Target, an S-layer homology domain-containing protein from Eubacteriales: MTSLEFQPDNKMMGLDFLMLLQRAIGITPDDLFVYTEKTIPFGPEEPITRGQAMSILADVMTLAGFGADLTAEEESALIKDFSDLEGIDEKLKSDAALLIKLGVFQGKDNKLMAPDDIMTSAEAAATLLRLLKSIQ

Starting design, an 81-residue minibinder: MSDKEFLEQVKNLAVILKEKGSVEDAIEFLEIIKEVLKGDPKIAKEIQSYIEFLEKEGKNLSAEEVFEKALEMVKEFIEKQ

In silico complex, binder last:
């Protein structure tokens, strides 16, 4: 994003992210949100934030059997260097730690996770690529 | 997930990255493909040579050009199976 206006071609729409995820790993949005007892966190025409993506993908990895093993100490060590995770929800901190350990999510420049940023389509595709690698 | 199924899924993601990604995204894509294909040394070596070229010359190329070649490598491998 290089202007004050949002560039629609670059942002990842939330429902499109869920469809890419379904194509990549076969889990439908209905199954995902029923199993996790959550609701879809964006409206039908809203883009997905990086934090929303982290929460969704951590749930996916946990359902796939990759998420149960981190201690609280391990979680803290994985996220201690990211300065913008102070004050966010503890569950989202745990989600971030898991995805960092698995190599699915990366920080941005300057050691930021940027959970409130809108995810771009390129970021979404690269993140799903790393997710596919990690579950191979 | 079979190697063929994996390659089809990464091919679909590579189409998005071709239009909106970077050469650095392309190098990461190629490293992953190389690892999947390491059982075929000729293709893995070809991919490694291209990665080395990109590390040296990638600043002179667009992400679109690089991903087009990467996708052709994947397509050719899938079609030869």
């Amino acid at each position: 994003m290089t202007s004050l206006e949002f560039q629609p071609d670059n942002k990842m729409m939330g429902l499109d992210f869920l469809m890419l995820l379904q194509r990549a790993i076969g889990i439908t949005p209905d199954d995902l949100f029923v199993y996790t007892e959550k609701t879809i966190p964006f409206g039908p025409e809203e883009p997905i934030t990086r934090g929303q993506a982290m929460s969704i993908l951590a749930d996916v990895m946990t359902l796939a059997g990759f998420g149960a093993d981190l201690t609280a100490e391990e979680e803290s060590a994985l996220i201690k260097d990211f300065s913008d995770l102070e004050g966010i929800d503890e569950k989202l901190k745990s989600d971030a730690a898991l995805l960092i350990k698995l190599g699915v999510f990366q920080g941005k420049d300057n050691k930021l996770m940027a959970p409130d940023d809108i995810m771009t389509s390129a970021e979404a595709a690269a993140t799903l690529l790393r997710l596919l690698k990690s579950i191979q | 997930m079979s190697d063929k199924e994996f390659l089809e899924q990464v091919k679909n993601l590579a189409v998005i990255l071709k239009e909106k990604g970077s050469v650095e995204d392309a190098i990461e894509f190629l490293e992953i493909i190389k690892e999947v294909l390491k059982g075929d040394p000729k293709i893995a070596k070809e991919i490694q040579s291209y990665i080395e070229f990109l590390e040296k010359e990638g600043k002179n190329l667009s992400a679109e050009e690089v991903f087009e070649k990467a996708l052709e490598m994947v397509k050719e491998f899938i079609e030869k199976q």

The site was a largely helical patch of the target. Its nonpolar floor comprised A122, A125, A126, L128, L129 and L132, with L20 and A24 alongside, and its polar rim included D9, N10, S121, R130, K133 and Q136.

From helix 1 of the starting binder, F6 rested against target L132, K133 and Q136, V10 against L129, and L13 against A125, L128 and L129. Further along, binder I16 met target L20, S121 and A125, while L17 covered A122 and A125. From helix 2, binder F29 and I32 lay on target L129, with I32 also touching K133, V36 reaching Q136, and E28 forming a salt bridge with R130. All structures and outcomes described here were predicted by a model, and none was measured in an experiment.

The first variant carried V66A, in binder helix 4, and it outperformed the starting design in silico. Neither the valine nor the smaller alanine kept any consistent contact with the target. The differences appeared on helix 1, where binder V10 gained packing against target L132 and binder L17 against target A126. Trimming a side chain away from the interface may have let the helices settle a little differently, although that is only an inference. The variant became the current lead.

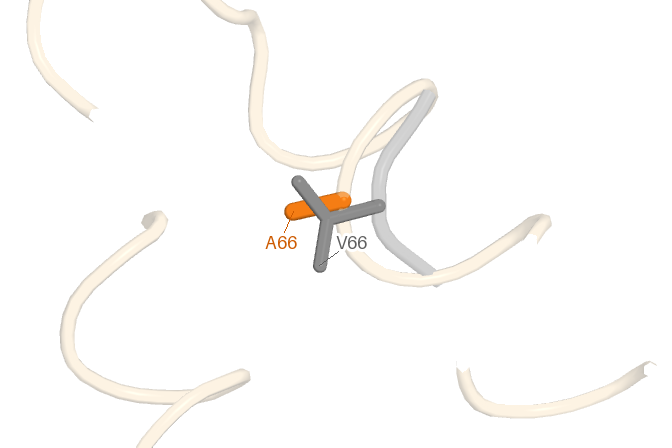
V66A, with no target residue near enough to draw; close-ups show the old side chain in gray, the new one in orange and target residues in blue. Each close-up shows one of several predicted models, with close polar atoms joined by dashes; a bond that most other predictions lack is treated as absent in the text.

L13M, in helix 1, gave a far poorer predicted binder than the current lead. The leucine had sat in the middle of the nonpolar floor, on target A125, L128 and L129, and with methionine the binder could no longer be placed reliably. Methionine is also hydrophobic, but it is longer, unbranched and more flexible, so this spot probably depended on the compact shape of leucine as well as its greasiness.

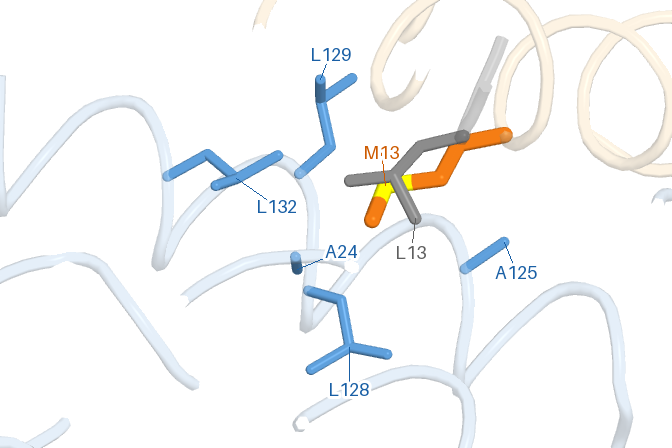
L13M among target residues A24, A125, L128, L129 and L132.

The pair F6N+D25M was predicted to bind far worse. In the current lead, binder F6 had spread its ring over target L132, K133 and Q136, whereas D25, in helix 2, only grazed target A126. The variant had no dependable binding arrangement from which to read new contacts. Loss of the ring was the likelier cause, but this double mutation alone could not separate the two effects.

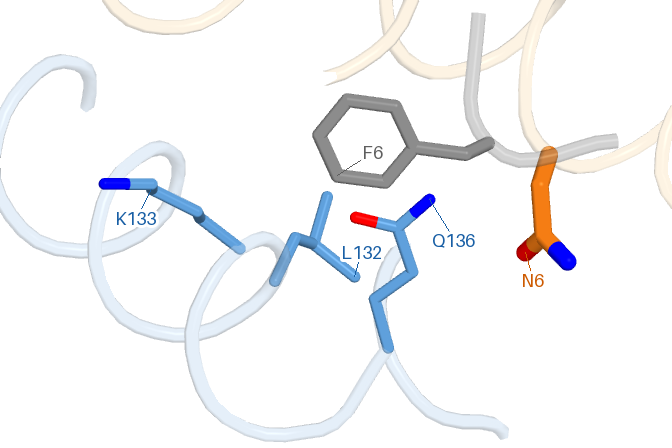
F6N from the double variant, laid onto the earlier design's pose beside target L132, K133 and Q136.

F6N was then tested alone, and the predicted effect was strongly negative. The model again found no convincing way to seat the binder, so this mutation was enough to do the damage without D25M. A phenyl ring can cover both a leucine and the hydrocarbon stem of a lysine, as offered by target L132 and K133. The small, polar asparagine presumably could not replace that surface.

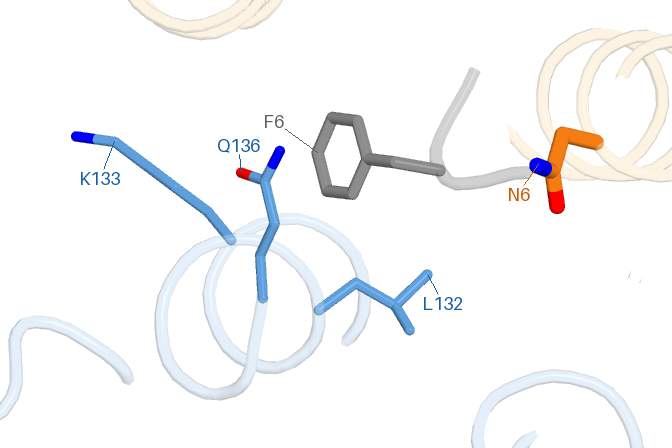
The single F6N variant overlaid on the earlier design's pose, with target L132, K133 and Q136.

With S62T, predicted binding was essentially unchanged. This position lay in a binder loop, and neither serine nor threonine engaged the target in a lasting way. The swap kept the hydroxyl and added a methyl group where the target had little opportunity to sense it. It was not carried forward.

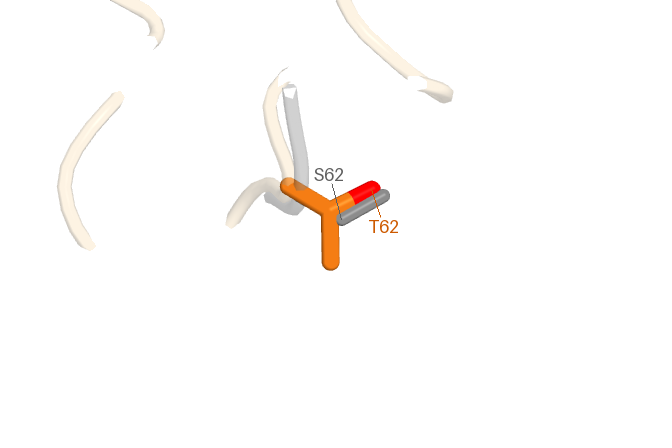
S62T, with no target residue close enough to be shown.

K20R, in helix 1, performed on a par with the current lead in silico. The lysine had only brushed target N10, S121 and A122, while the arginine lay against N10 and formed a hydrogen bond to it. A polar bond on the rim must compete with water and restrains a flexible side chain, which may explain why the new contact brought no net gain. The lysine stayed.

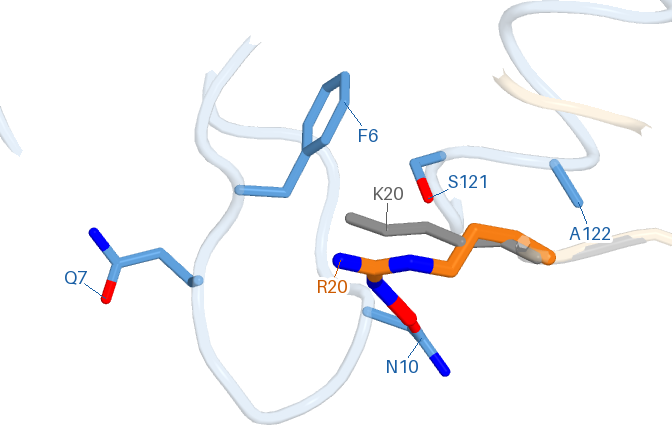
K20R near the target's F6, Q7, N10, S121 and A122.

Q9R, also in helix 1, was predicted to stabilize the complex. The glutamine had made only glancing contact with target R23, A24 and L132. The arginine formed a hydrogen bond to the backbone of A24 and packed against L132. It seems to have used both parts of its side chain, with a tip suited to donating hydrogen bonds and a long stem suited to lying along a leucine. The current lead became V66A+Q9R.

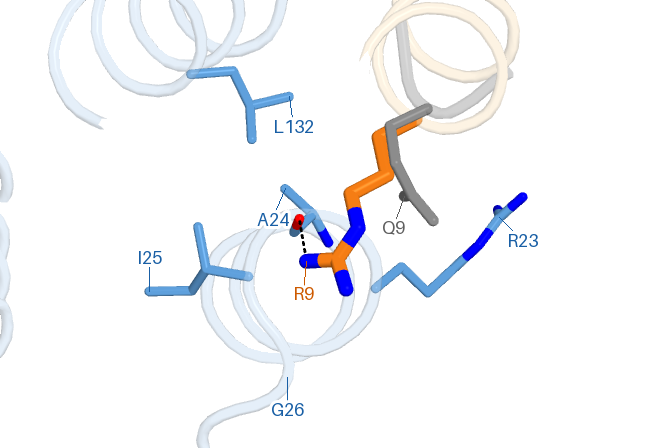
Q9R with target residues R23, A24, I25, G26 and L132.

The variant F6M+I16T underperformed that lead by a wide margin in silico. Binder F6 had covered target L132, K133 and Q136 at one end of the patch, and I16 had covered L20, S121 and A125 toward the other. After the mutations, no trustworthy complex emerged. Methionine lacks the flat aromatic face, and threonine is smaller and more polar than isoleucine, so either change or both could have been responsible.

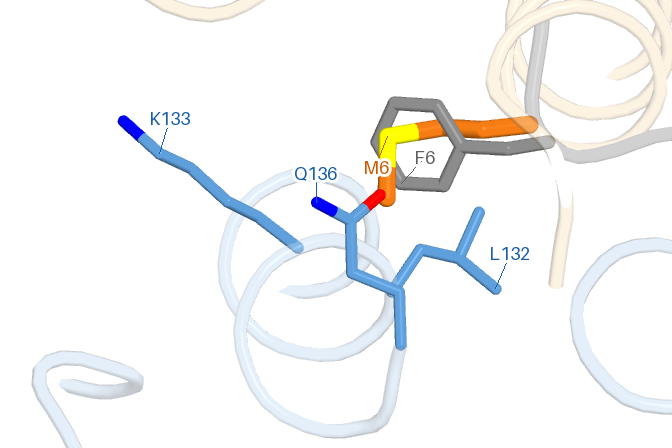
F6M, one mutation of the pair, beside target L132, K133 and Q136.

For K11L, the predicted effect was neutral. Although the position belonged to helix 1, neither the lysine nor the leucine held a contact with the target. Extra hydrophobic surface apparently offered nothing without a partner to bury it against, and the current lead kept K11.

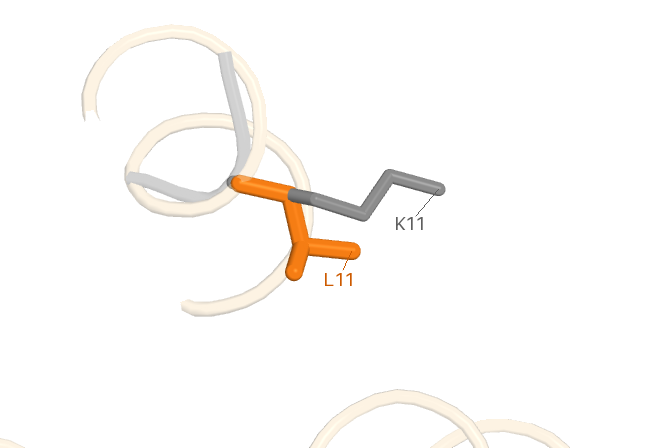
K11L, with no target residue within drawing distance.

F6E+D25T was predicted to destabilize the complex severely. Binder F6's packing on target L132, K133 and Q136, and D25's light touch on A126, gave way to an uncertain placement of the whole binder. Glutamate might in principle have paired with target K133, but nothing suggested that a charge could stand in for the ring. D25T was not tested alone, though the result matched that of every other variant that removed F6.

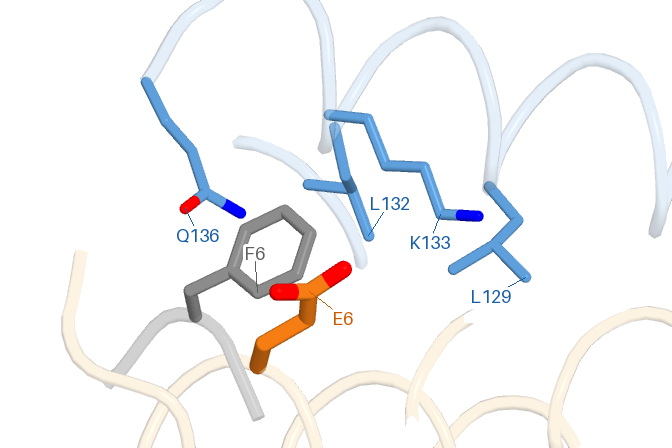
F6E shown with target L129, L132, K133 and Q136.

K20F made the design a poorer predicted binder. In the current lead, the lysine donated a hydrogen bond to the backbone of target D9. Phenylalanine gave up that bond and leaned on target N10, while binder L13 picked up a contact with target L20. Since arginine had been tolerated here, this polar edge appeared to prefer a long, charged hydrogen-bond donor to an aromatic ring. The mutation was dropped.

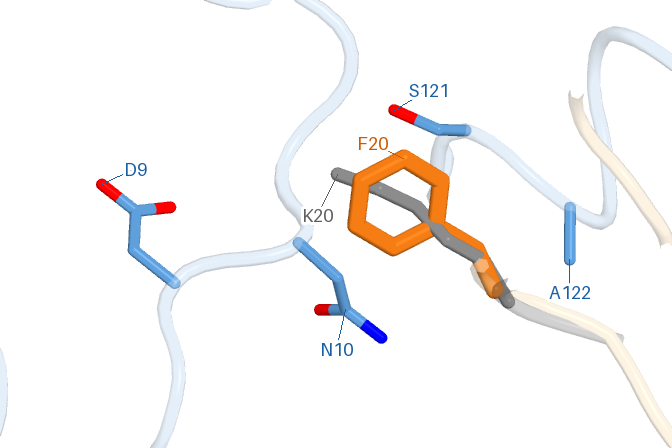
K20F next to target D9, N10, S121 and A122.

With L17F+E28S, the design was predicted to bind far worse than the current lead. Binder L17, in helix 1, had nestled against target A122, A125 and A126, while binder E28, in helix 2, had lain along target R130 and formed a salt bridge with it. The variant could not be positioned with any certainty. A bulky ring may not have fitted so close to the alanines, and serine is too short and lacks the charge to replace glutamate. Either or both could explain the loss, and neither was kept.

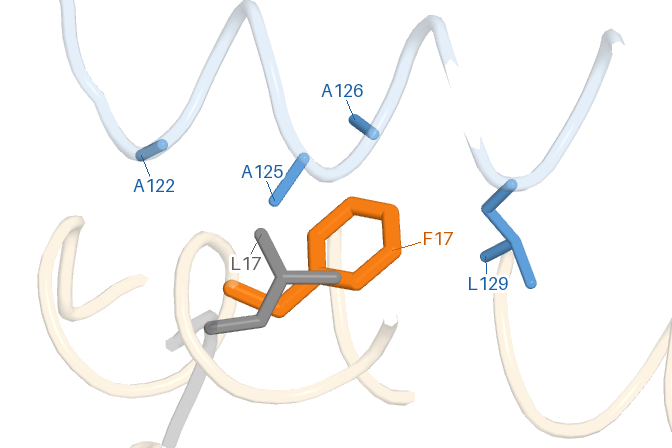
L17F from the double variant, superimposed on the earlier design's pose with target A122, A125, A126 and L129.

I78M, in helix 4, was predicted to bind about as well as the current lead. Neither side chain had a persistent contact with the target. A hydrogen bond did appear elsewhere, between binder D3 and target Q136, but this peripheral link came with no clear advantage, and I78 was retained.

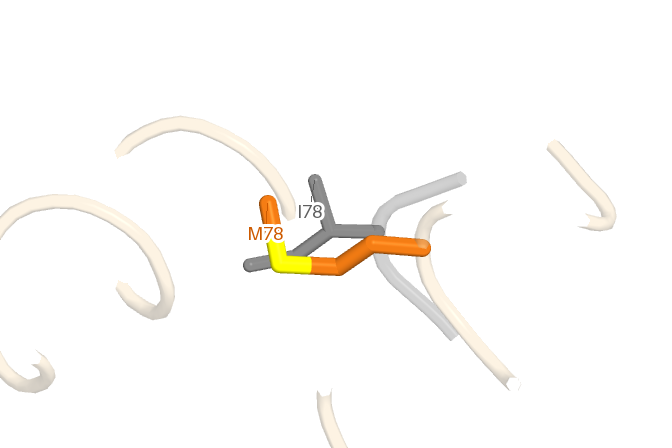
I78M, with no target residue lying near enough to appear.

Next came E35D, in helix 2, which left predicted binding much as it was. The glutamate had no regular partner on the target, whereas the shorter aspartate packed against target K133 and formed a salt bridge with it. As with K20R, the cost of stripping water from charged groups may have offset the new attraction. The current lead remained V66A+Q9R.

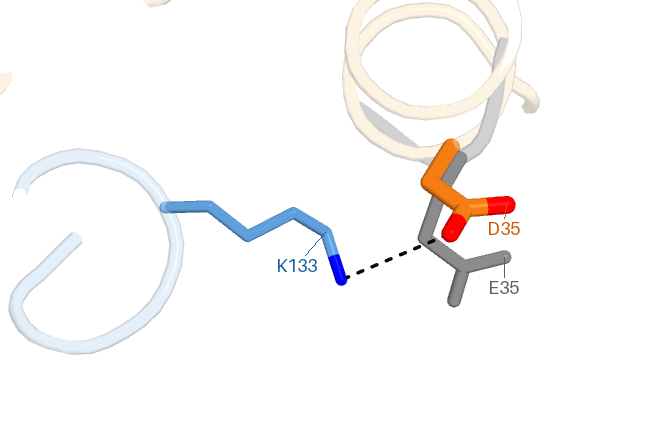
E35D and target residue K133.

The combination V10A+A44V was a better predicted binder than the current lead. Binder V10 had packed against target L129 and L132, which the alanine only skimmed, and position 44, in helix 3, had no sustained target contact before or after. Elsewhere, binder M1 came to rest on target L132, and binder L13 on target L20.

A smaller residue at position 10 may have allowed helix 1 to settle more favorably, or the larger valine at 44 may have adjusted the binder's own packing. Neither mutation was tested alone, so the gain belonged to the pair, and both joined the current lead.

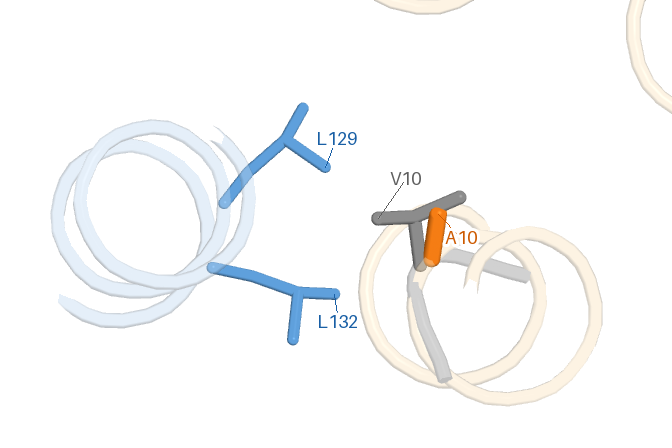
V10A, from the double variant, facing target L129 and L132.

A10I, made on that lead, was predicted to bind worse. Where alanine had scarcely reached target L129 and L132, isoleucine packed against both, yet the contacts of binder M1 with target L132 and binder L13 with target L20 disappeared. Because V44 was still present, the comparison isolated position 10 and suggested that bulk there held neighboring residues off the target. It did not establish how much V10A had contributed earlier. The alanine was kept.

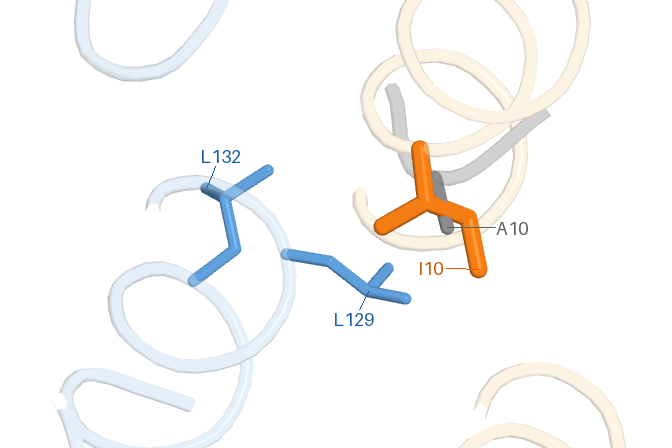
A10I against target L129 and L132.

The best design overall was therefore Q9R+V10A+A44V+V66A, which far outperformed the starting design in silico and had a confidently modelled interface.

Final sequence: MSDKEFLERAKNLAVILKEKGSVEDAIEFLEIIKEVLKGDPKIVKEIQSYIEFLEKEGKNLSAEEAFEKALEMVKEFIEKQ

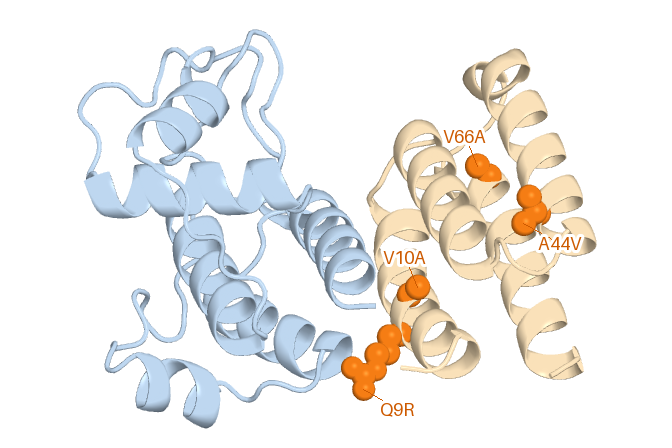
The whole final complex, with the target in pale blue, the binder in pale orange and the side chains that differ from the start as orange spheres.

Against this target, the predictions favored a closely fitted hydrophobic face on binder helices 1 and 2. Its best-supported features were the aromatic F6, over target L132, K133 and Q136, and the branched L13, over target L20, L128 and L129. Every replacement tried at either position came with a large predicted loss. Aliphatic I16 and L17 covered the alanine-rich stretch around target A125, and acidic E28 paired with target R130, though these binder residues were changed only in double variants. Binder F29, I32 and V36 completed the nonpolar face and were never varied.

Around that core, the predictions favored arginine at binder position 9, reaching the backbone of target A24, alanine over isoleucine at 10, and lysine or arginine over phenylalanine at 20. Away from the interface, they favored A66, and V44 in company with A10. They argued against removing the ring at 6, reshaping L13 or crowding position 10, and they gave little reward for extra polar contacts to target N10, K133 or Q136.